The target is an S-adenosylmethionine-dependent methyltransferase domain-containing protein from a Deltaproteobacteria bacterium.

Target sequence: MRRVDGDSGLDHLAGPAIPDTLVVEEAGLRFLVRPAVGQKTGLFIDQREHRMRVGRCASGTEVINLFAYTGGFSVHAAAAGASRVTTVDIAPDAVADAKENFRLNGIPVDRHVFAVADAFAWKPHHPAGLVVCDPPNLSTGRKSDQRARSAYRDLATEAGRMTAEDGILATASCTARLSMERWTESVAEGLRKCGRWSWLWRAGEPPDHPVAQAHPEGRYLKFALAARLPS

Starting nanobody, numbered sequentially along the chain: QVQLVETGGGSVQAGDSLTLSCAASERLASFWNIGWYRQVPGKEREPVAALYVGIDITNYADSVEGRFTISRDNAKNTMYLRMSSLKPEDTAVYYCAALGRDLRDEKDRYWGQGTQVTVSS

This is the structural model for those sequences.
Amino acid sequence: MRRVDGDSGLDHLAGPAIPDTLVVEEAGLRFLVRPAVGQKTGLFIDQREHRMRVGRCASGTEVINLFAYTGGFSVHAAAAGASRVTTVDIAPDAVADAKENFRLNGIPVDRHVFAVADAFAWKPHHPAGLVVCDPPNLSTGRKSDQRARSAYRDLATEAGRMTAEDGILATASCTARLSMERWTESVAEGLRKCGRWSWLWRAGEPPDHPVAQAHPEGRYLKFALAARLPS
Amino acid sequence: QVQLVETGGGSVQAGDSLTLSCAASERLASFWNIGWYRQVPGKEREPVAALYVGIDITNYADSVEGRFTISRDNAKNTMYLRMSSLKPEDTAVYYCAALGRDLRDEKDRYWGQGTQVTVSS
């Protein structure tokens, strides 16, 4: 991701003052970053490929983005021509920033939905063709592998129920507690409770540079696409 | 109205190869996915191969993986199913299919008329 100079003048140039907000660019799209608050989710460089891949699936279909934070996946989906993007996050300030990120890219906010809600309890009116589920680390603290697996399983069931038949679930995890294999097993277990599914694509740690794109603590991002098969 | 026209069916012997073609009246990029289904008399139509157009990823039924290949030629608005190492169990009417991007619209699913493939032992 690269900062964009000049969209608001010279106040974005390097110097001793740290501005409250910055505008950065990714794949021709612009995003707010708040250095003092941090932008630890949604815009990490190791998710750039995943955001672009979500964008390529989004044209012409409805999209739900769970745990959306400031709407990184949402902007990519909307810019690619999604018919409607529903952006769900519990933090009001994050949802407000997601709206501003739409405006920065010329995307009319009134054609899309923004929900300040707990994604674990939120329900859509109908399933979407594409569901993005990028939760915070569900294995925080001293939790066991079994608790982490149960959390990812249960979340997969809920996200899967929001995914239309023939639709795609894009699901991710930043946990170091579960291997890619154990994580995908937990997701698959959850998805079996709501239909028949097939993996389209799964990406964990790259074979040649497993930690190069990872979080500073050496964690590995996991990302997968699953297709919901018709009954 | 989207129209799909299959060609290339016929009778072959076990072990032979056959390629089916399906010409679409619209650009393939406008669809959510494109694919092939087959139906044996007395059974439900079953999926064989799919291509998710936006991400260019293919998916196959277990029974055909490694033997069948879906592909496309966007300039000709045509998809293909190359079938290798054919077995008598592959005998069926084969249908090409395309699904529009509004997945809630049941009218946005299109089928060809079907082409018979018969594999003799």

All structures and outcomes here come from computed predictions, with no measurement of binding behind them.

The first mutant, L103R, comes out far behind the starting design in the prediction. The binder's Leu103, in CDR3, lies against the target's Gly129 and Asp166. Arginine might seem a natural partner for that aspartate, but the mutant cannot be placed on the target with confidence. A likely reading is that this spot suits a compact, nonpolar side chain better than a long, charged one.

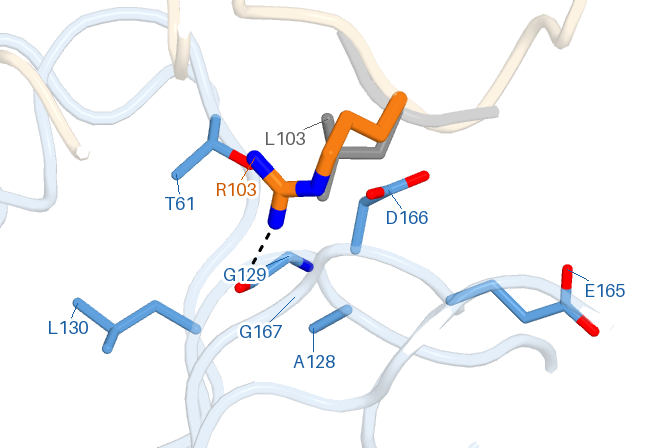
L103R is shown near the target's Gly129, Glu165 and Asp166, with the old side chain gray, the new one orange and target residues blue. The close-ups each come from a single predicted structure, whose polar contacts are dashed; the text goes by what most predictions agree on, which may be fewer bonds.

Y52N/L99V also finishes far behind the start. In CDR2, Tyr52 rests on a hydrophobic patch formed by the target's strand residues Ile168, Leu200 and Ala227, while Leu99 in CDR3 touches the target's Asp166. Both replacements are smaller, and asparagine is polar too. No reliable binding geometry emerges. Uncovering the hydrophobic patch is a plausible cause, though the two mutations cannot be judged separately.

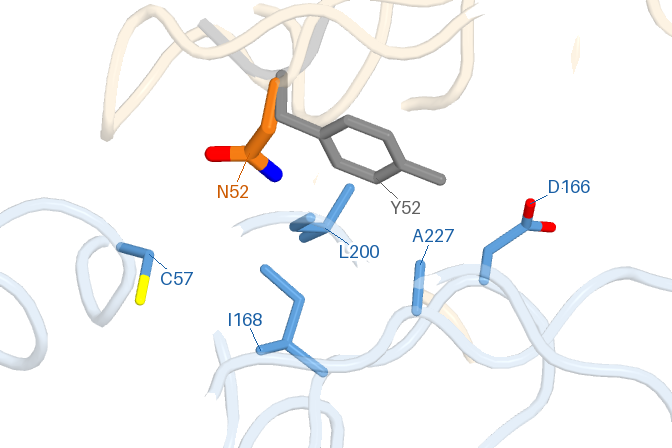
Y52N is shown with the target's Ile168, Leu200 and Ala227.

With R104K/R109Y, the prediction again puts the mutant far behind. Arg104 of CDR3 forms a salt bridge with the target's Glu62 and both touches and hydrogen-bonds to His126. The binder's Arg109 pairs with the target's Asp166. Lysine keeps the charge at 104 but lacks arginine's flat, hydrogen-bonding guanidinium group, and tyrosine removes the charge at 109. Either change could account for a complex that is now too uncertain to interpret.

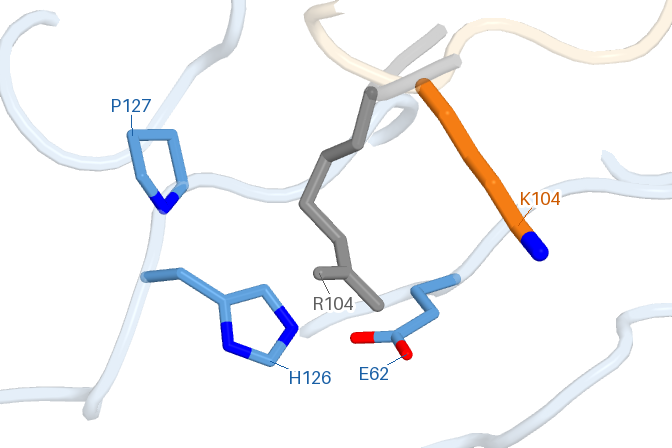
R104K is shown with the target's Glu62, His126 and Pro127.

Y52D/I55F/R101K/R104Y lands far behind as well, with no dependable placement. It puts a charge where Tyr52 covered the hydrophobic patch and a larger ring where Ile55 of CDR2 met the target's helix at Cys57. In CDR3, it replaces Arg101, which lay along the target's Ser59–Thr61 loop, and removes the charge that paired with the target's Glu62. With so much altered, no single mutation can be blamed.

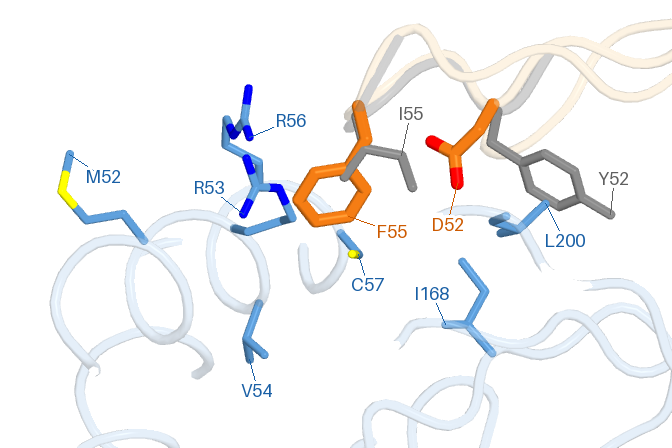
I55F and Y52D are laid onto the earlier design's pose, near the target's Arg56, Cys57, Ile168 and Leu200.

N59I comes out ahead in the prediction and becomes the best design so far. Asn59, in CDR2, hydrogen-bonded to the target's Ser198 and touched Leu200. Isoleucine gives up that bond and simply leans on Ser198, at the edge of the hydrophobic patch. Elsewhere, the binder's Asn33 and Tyr52 gain hydrogen bonds to the target's Asp166, the latter through the aspartate's backbone. These changes may outweigh the loss of Leu103's contact with the target's Gly129 and the approach of Arg104 to the target's like-charged Arg84. The benefit could therefore come partly from a resettling of the whole binder.

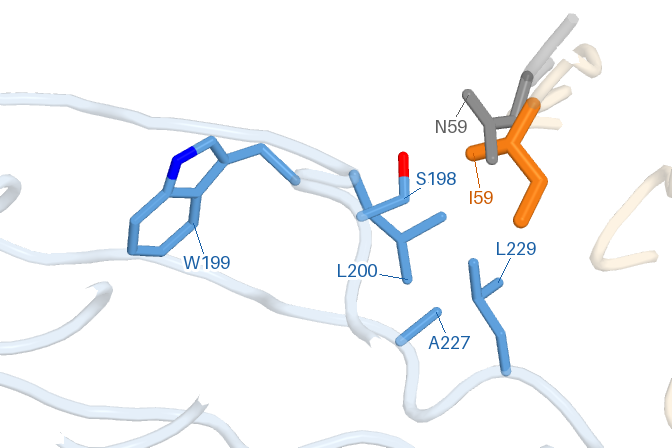
N59I is shown with the target's Ser198, Trp199, Leu200 and Leu229.

I59F/R101K falls far behind the N59I design. Phe59 still touches the target's Ser198 and also reaches Leu229. Lys101 keeps much of arginine's hold on the target loop, with hydrogen bonds to Ser59 and Thr61 and contact with Gly60. These local changes do little to explain so large a drop. The binder's Asn33 and Leu103 both lose contact with the target's Asp166, however, which may mean that the binder sits less favorably despite new contacts with the target's Cys57 and Gly129.

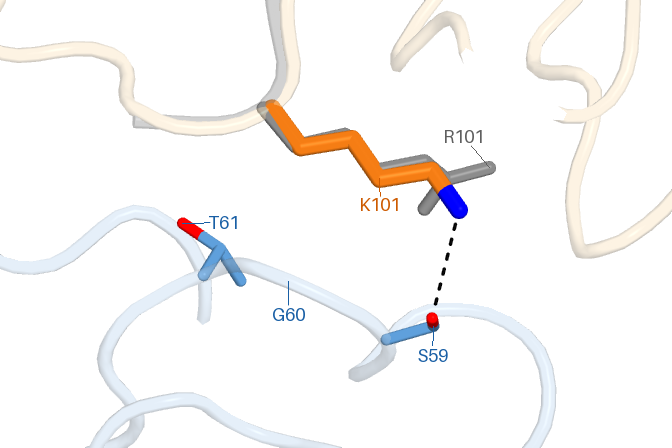
R101K is shown beside the target's Ser59, Gly60 and Thr61.

R109Y, made alone on the N59I design, comes out far behind. It removes the salt bridge to the target's Asp166, and the prediction no longer settles on a convincing complex. Arg109 is this design's only ionic partner for the aspartate, so its positive charge appears to matter greatly here.

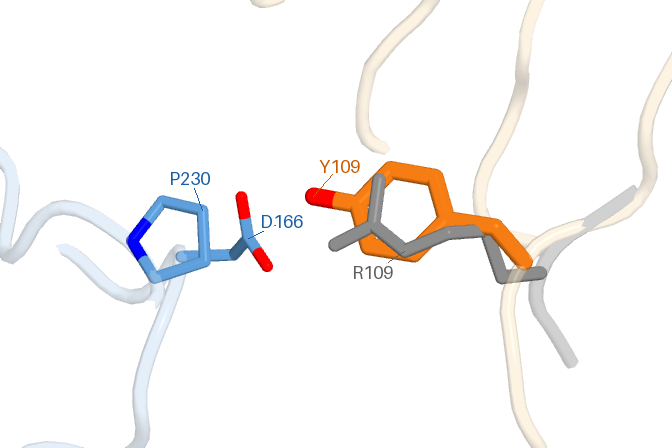
R109Y is laid onto the earlier design's pose, with the target's Asp166 and Pro230.

N33K/R101P moves ahead in the prediction and is carried forward along with N59I. In CDR1, Lys33 turns asparagine's hydrogen bond with the target's Asp166 into a salt bridge. Pro101 gives up arginine's contacts with the target's Ser59, but fits against Gly60 and Thr61 and retains the backbone hydrogen bond to Thr61. Proline may also stiffen CDR3. The binder's Leu103 regains the target's Gly129, while Tyr52 loses its hydrogen bond and Ile59 its steady contact with the target's Ser198. Both mutations make chemical sense, and the gain belongs to the pair.

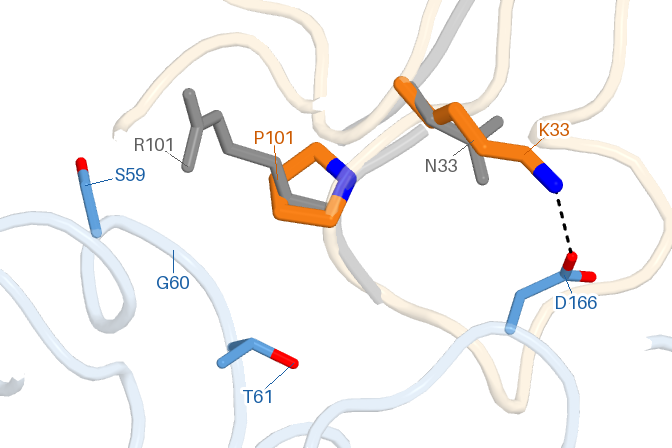
R101P and N33K are shown with the target's Ser59, Gly60, Thr61 and Asp166.

The mutant W32P/I59N/P101R/D108N trails far behind the best design so far. Trp32, in CDR1, nestled among the target's Cys57, Thr61, Gly129, Gly167 and Ile168 and hydrogen-bonded to the backbone of Asp166. Proline there makes no lasting contact. The restored Asn59 recovers its hydrogen bond to the target's Ser198, but the restored Arg101 touches only Gly60, without the bond to Thr61. Binder position 108 stays clear of the target either way. Losing the tryptophan is the leading suspect, although this mutant does not isolate it.

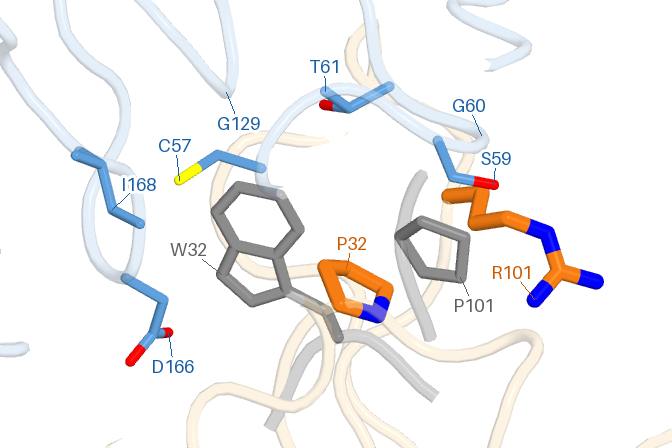
W32P and P101R are shown with the target's Cys57, Gly60, Thr61, Gly129 and Ile168.

L99R/R109Y comes out about level with the best design so far and is not kept. Where Leu99 merely touched the target's Asp166, Arg99 forms a salt bridge with it, while Tyr109 only grazes the aspartate that Arg109 used to pair with. In effect, a positive charge moves from one end of CDR3 to the other, which may be why little changes.

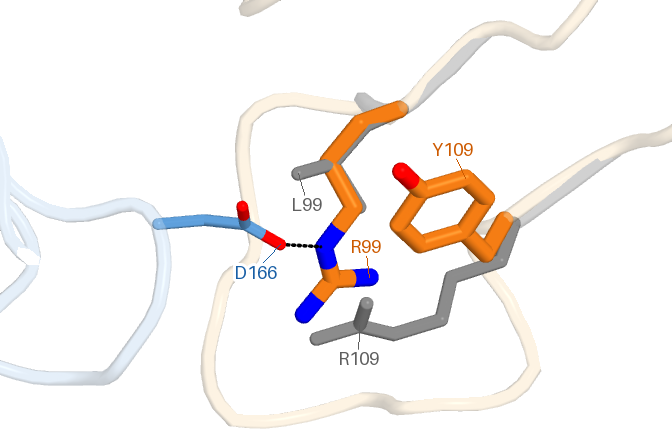
L99R and R109Y are shown around the target's Asp166.

R109Y alone, now on the design carrying Lys33 and Pro101, also draws roughly even and is set aside. Tyr109 hydrogen-bonds to the target's Asp166, and the binder's Lys107 steps in with a salt bridge to that residue and a hydrogen bond to the backbone of Glu165. Contacts with the target's Arg56 and Ala164 are lost. The same mutation was very costly earlier, so its effect depends on its surroundings: with Lys33 and Lys107 available, the aspartate probably no longer relies on Arg109. It also follows that Arg99 was not required to keep the previous mutant level.

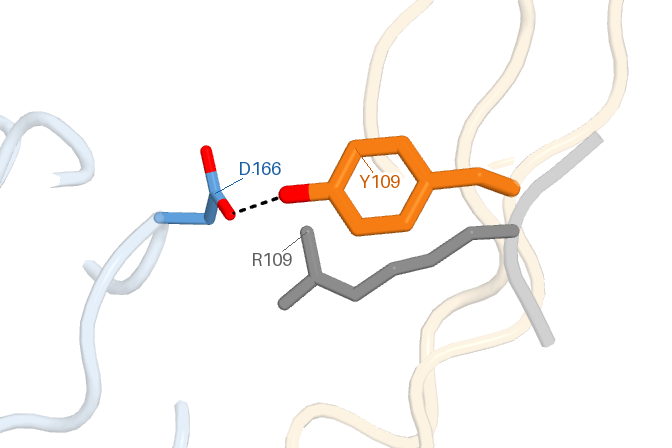
R109Y is shown with the target's Asp166.

W32N drops far behind in the prediction. Tryptophan's broad contact, stretching from the target's Cys57 to Ile168, gives way to a faint brush with Ser59 and Thr61, and the hydrogen bond to the backbone of Asp166 disappears. This single mutation shows the position's importance directly. A small polar side chain apparently cannot fill the space that the ring occupied.

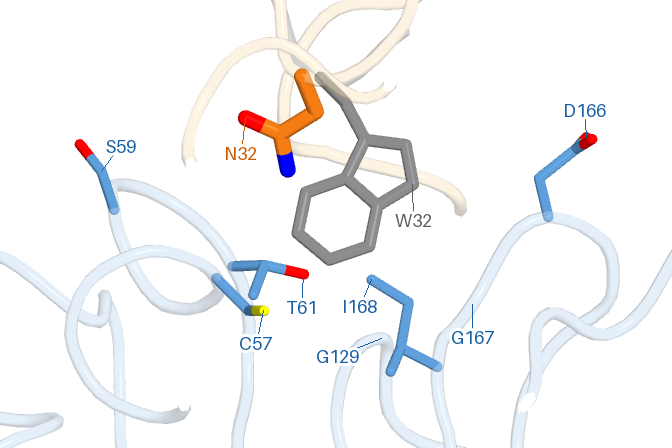
W32N is shown among the target's Cys57, Ser59, Thr61, Gly167 and Ile168.

W32F/T58P/L99R/G100P comes out ahead and becomes the best design so far. Phe32 lacks tryptophan's hydrogen bond and some of its reach, yet keeps an aromatic ring against the target's Thr61, Gly167 and Ile168. Arg99 adds a salt bridge to the target's Asp166, this time with Arg109 still present. The binder's Lys33 and Tyr52 now press against that aspartate, and Tyr52 regains its bond to the backbone. Positions 58 in CDR2 and 100 in CDR3 have no stable contact before or after, so any help from the prolines would be indirect, perhaps through loop shape. The credit cannot be divided among the four mutations.

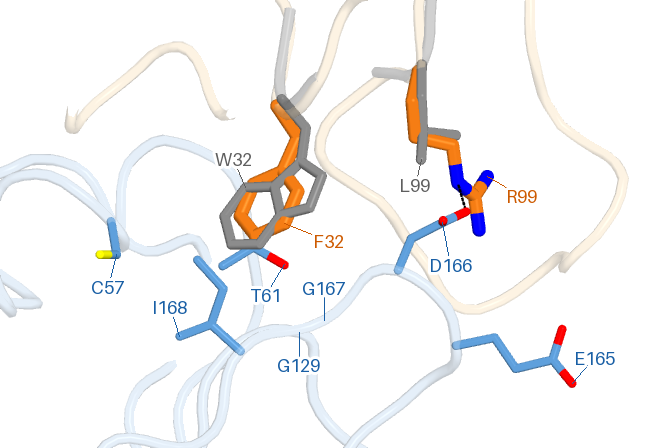
W32F and L99R are shown with the target's Thr61, Asp166, Gly167 and Ile168.

R99D leaves the mutant far behind that design. The salt bridge to the target's Asp166 is replaced by a close approach of negative charges. CDR3 also seems to shift: Pro101 loses its backbone hydrogen bond to the target's Thr61, and the binder's Asp102 moves against Thr61 and near the like-charged Glu62. In CDR2, Ile55 and Ile59 lose touch with the target's Arg56 and Ser198. Since leucine was workable at 99, repulsion probably adds to the cost of losing the arginine.

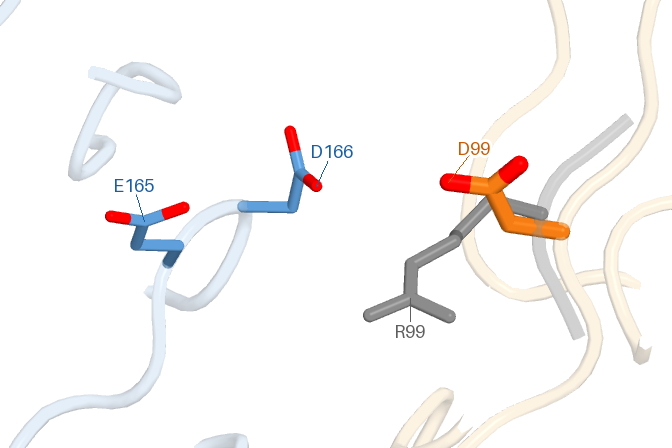
R99D is shown beside the target's Glu165 and Asp166.

The best design overall carries W32F/N33K/T58P/N59I/L99R/G100P/R101P. It comes out far ahead of the start in the prediction, with a confidently modelled interface.

Final sequence: QVQLVETGGGSVQAGDSLTLSCAASERLASFFKIGWYRQVPGKEREPVAALYVGIDIPIYADSVEGRFTISRDNAKNTMYLRMSSLKPEDTAVYYCAARPPDLRDEKDRYWGQGTQVTVSS

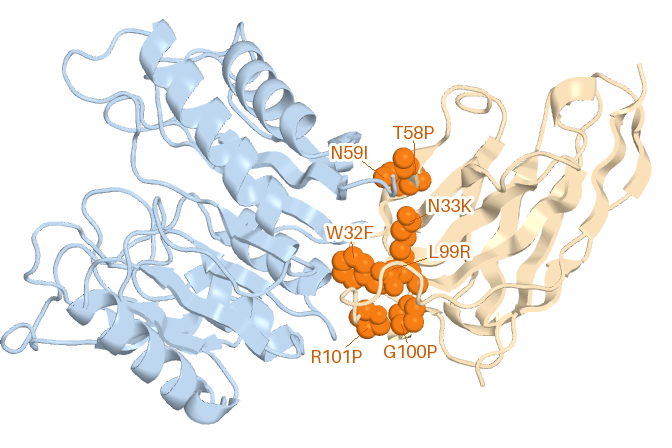
The final complex is shown with the target pale blue, the binder pale orange and the side chains that differ from the start as orange spheres.

For this target, the predictions favor positive charge around its Asp166, supplied by the binder's Lys33, Arg99 and Arg109. Arg109 can give way to tyrosine when other basic residues cover the aspartate, but an acid at 99 is best avoided. Proximity to Asp166 does not justify arginine everywhere: at 103, leucine against the target's Gly129 and Ala164 is much preferred.

The predictions also favor an aromatic ring at binder position 32, over the target's Thr61, Gly167 and Ile168. Tryptophan and phenylalanine both serve, whereas mutants with asparagine or proline fare poorly. In CDR2, Tyr52, Ile57 and Ile59 cover the hydrophobic surface around the target's Leu200, and Ile55 meets the helix at Arg56 and Cys57. Isoleucine is preferred to asparagine at 59. In CDR3, Pro101 fits the target's Gly60 and Thr61 while keeping a backbone hydrogen bond, and Arg104 engages the target's Glu62 and His126. Keeping Tyr52 and Arg104 is the safer choice, although the evidence against replacing them comes only from combined mutations.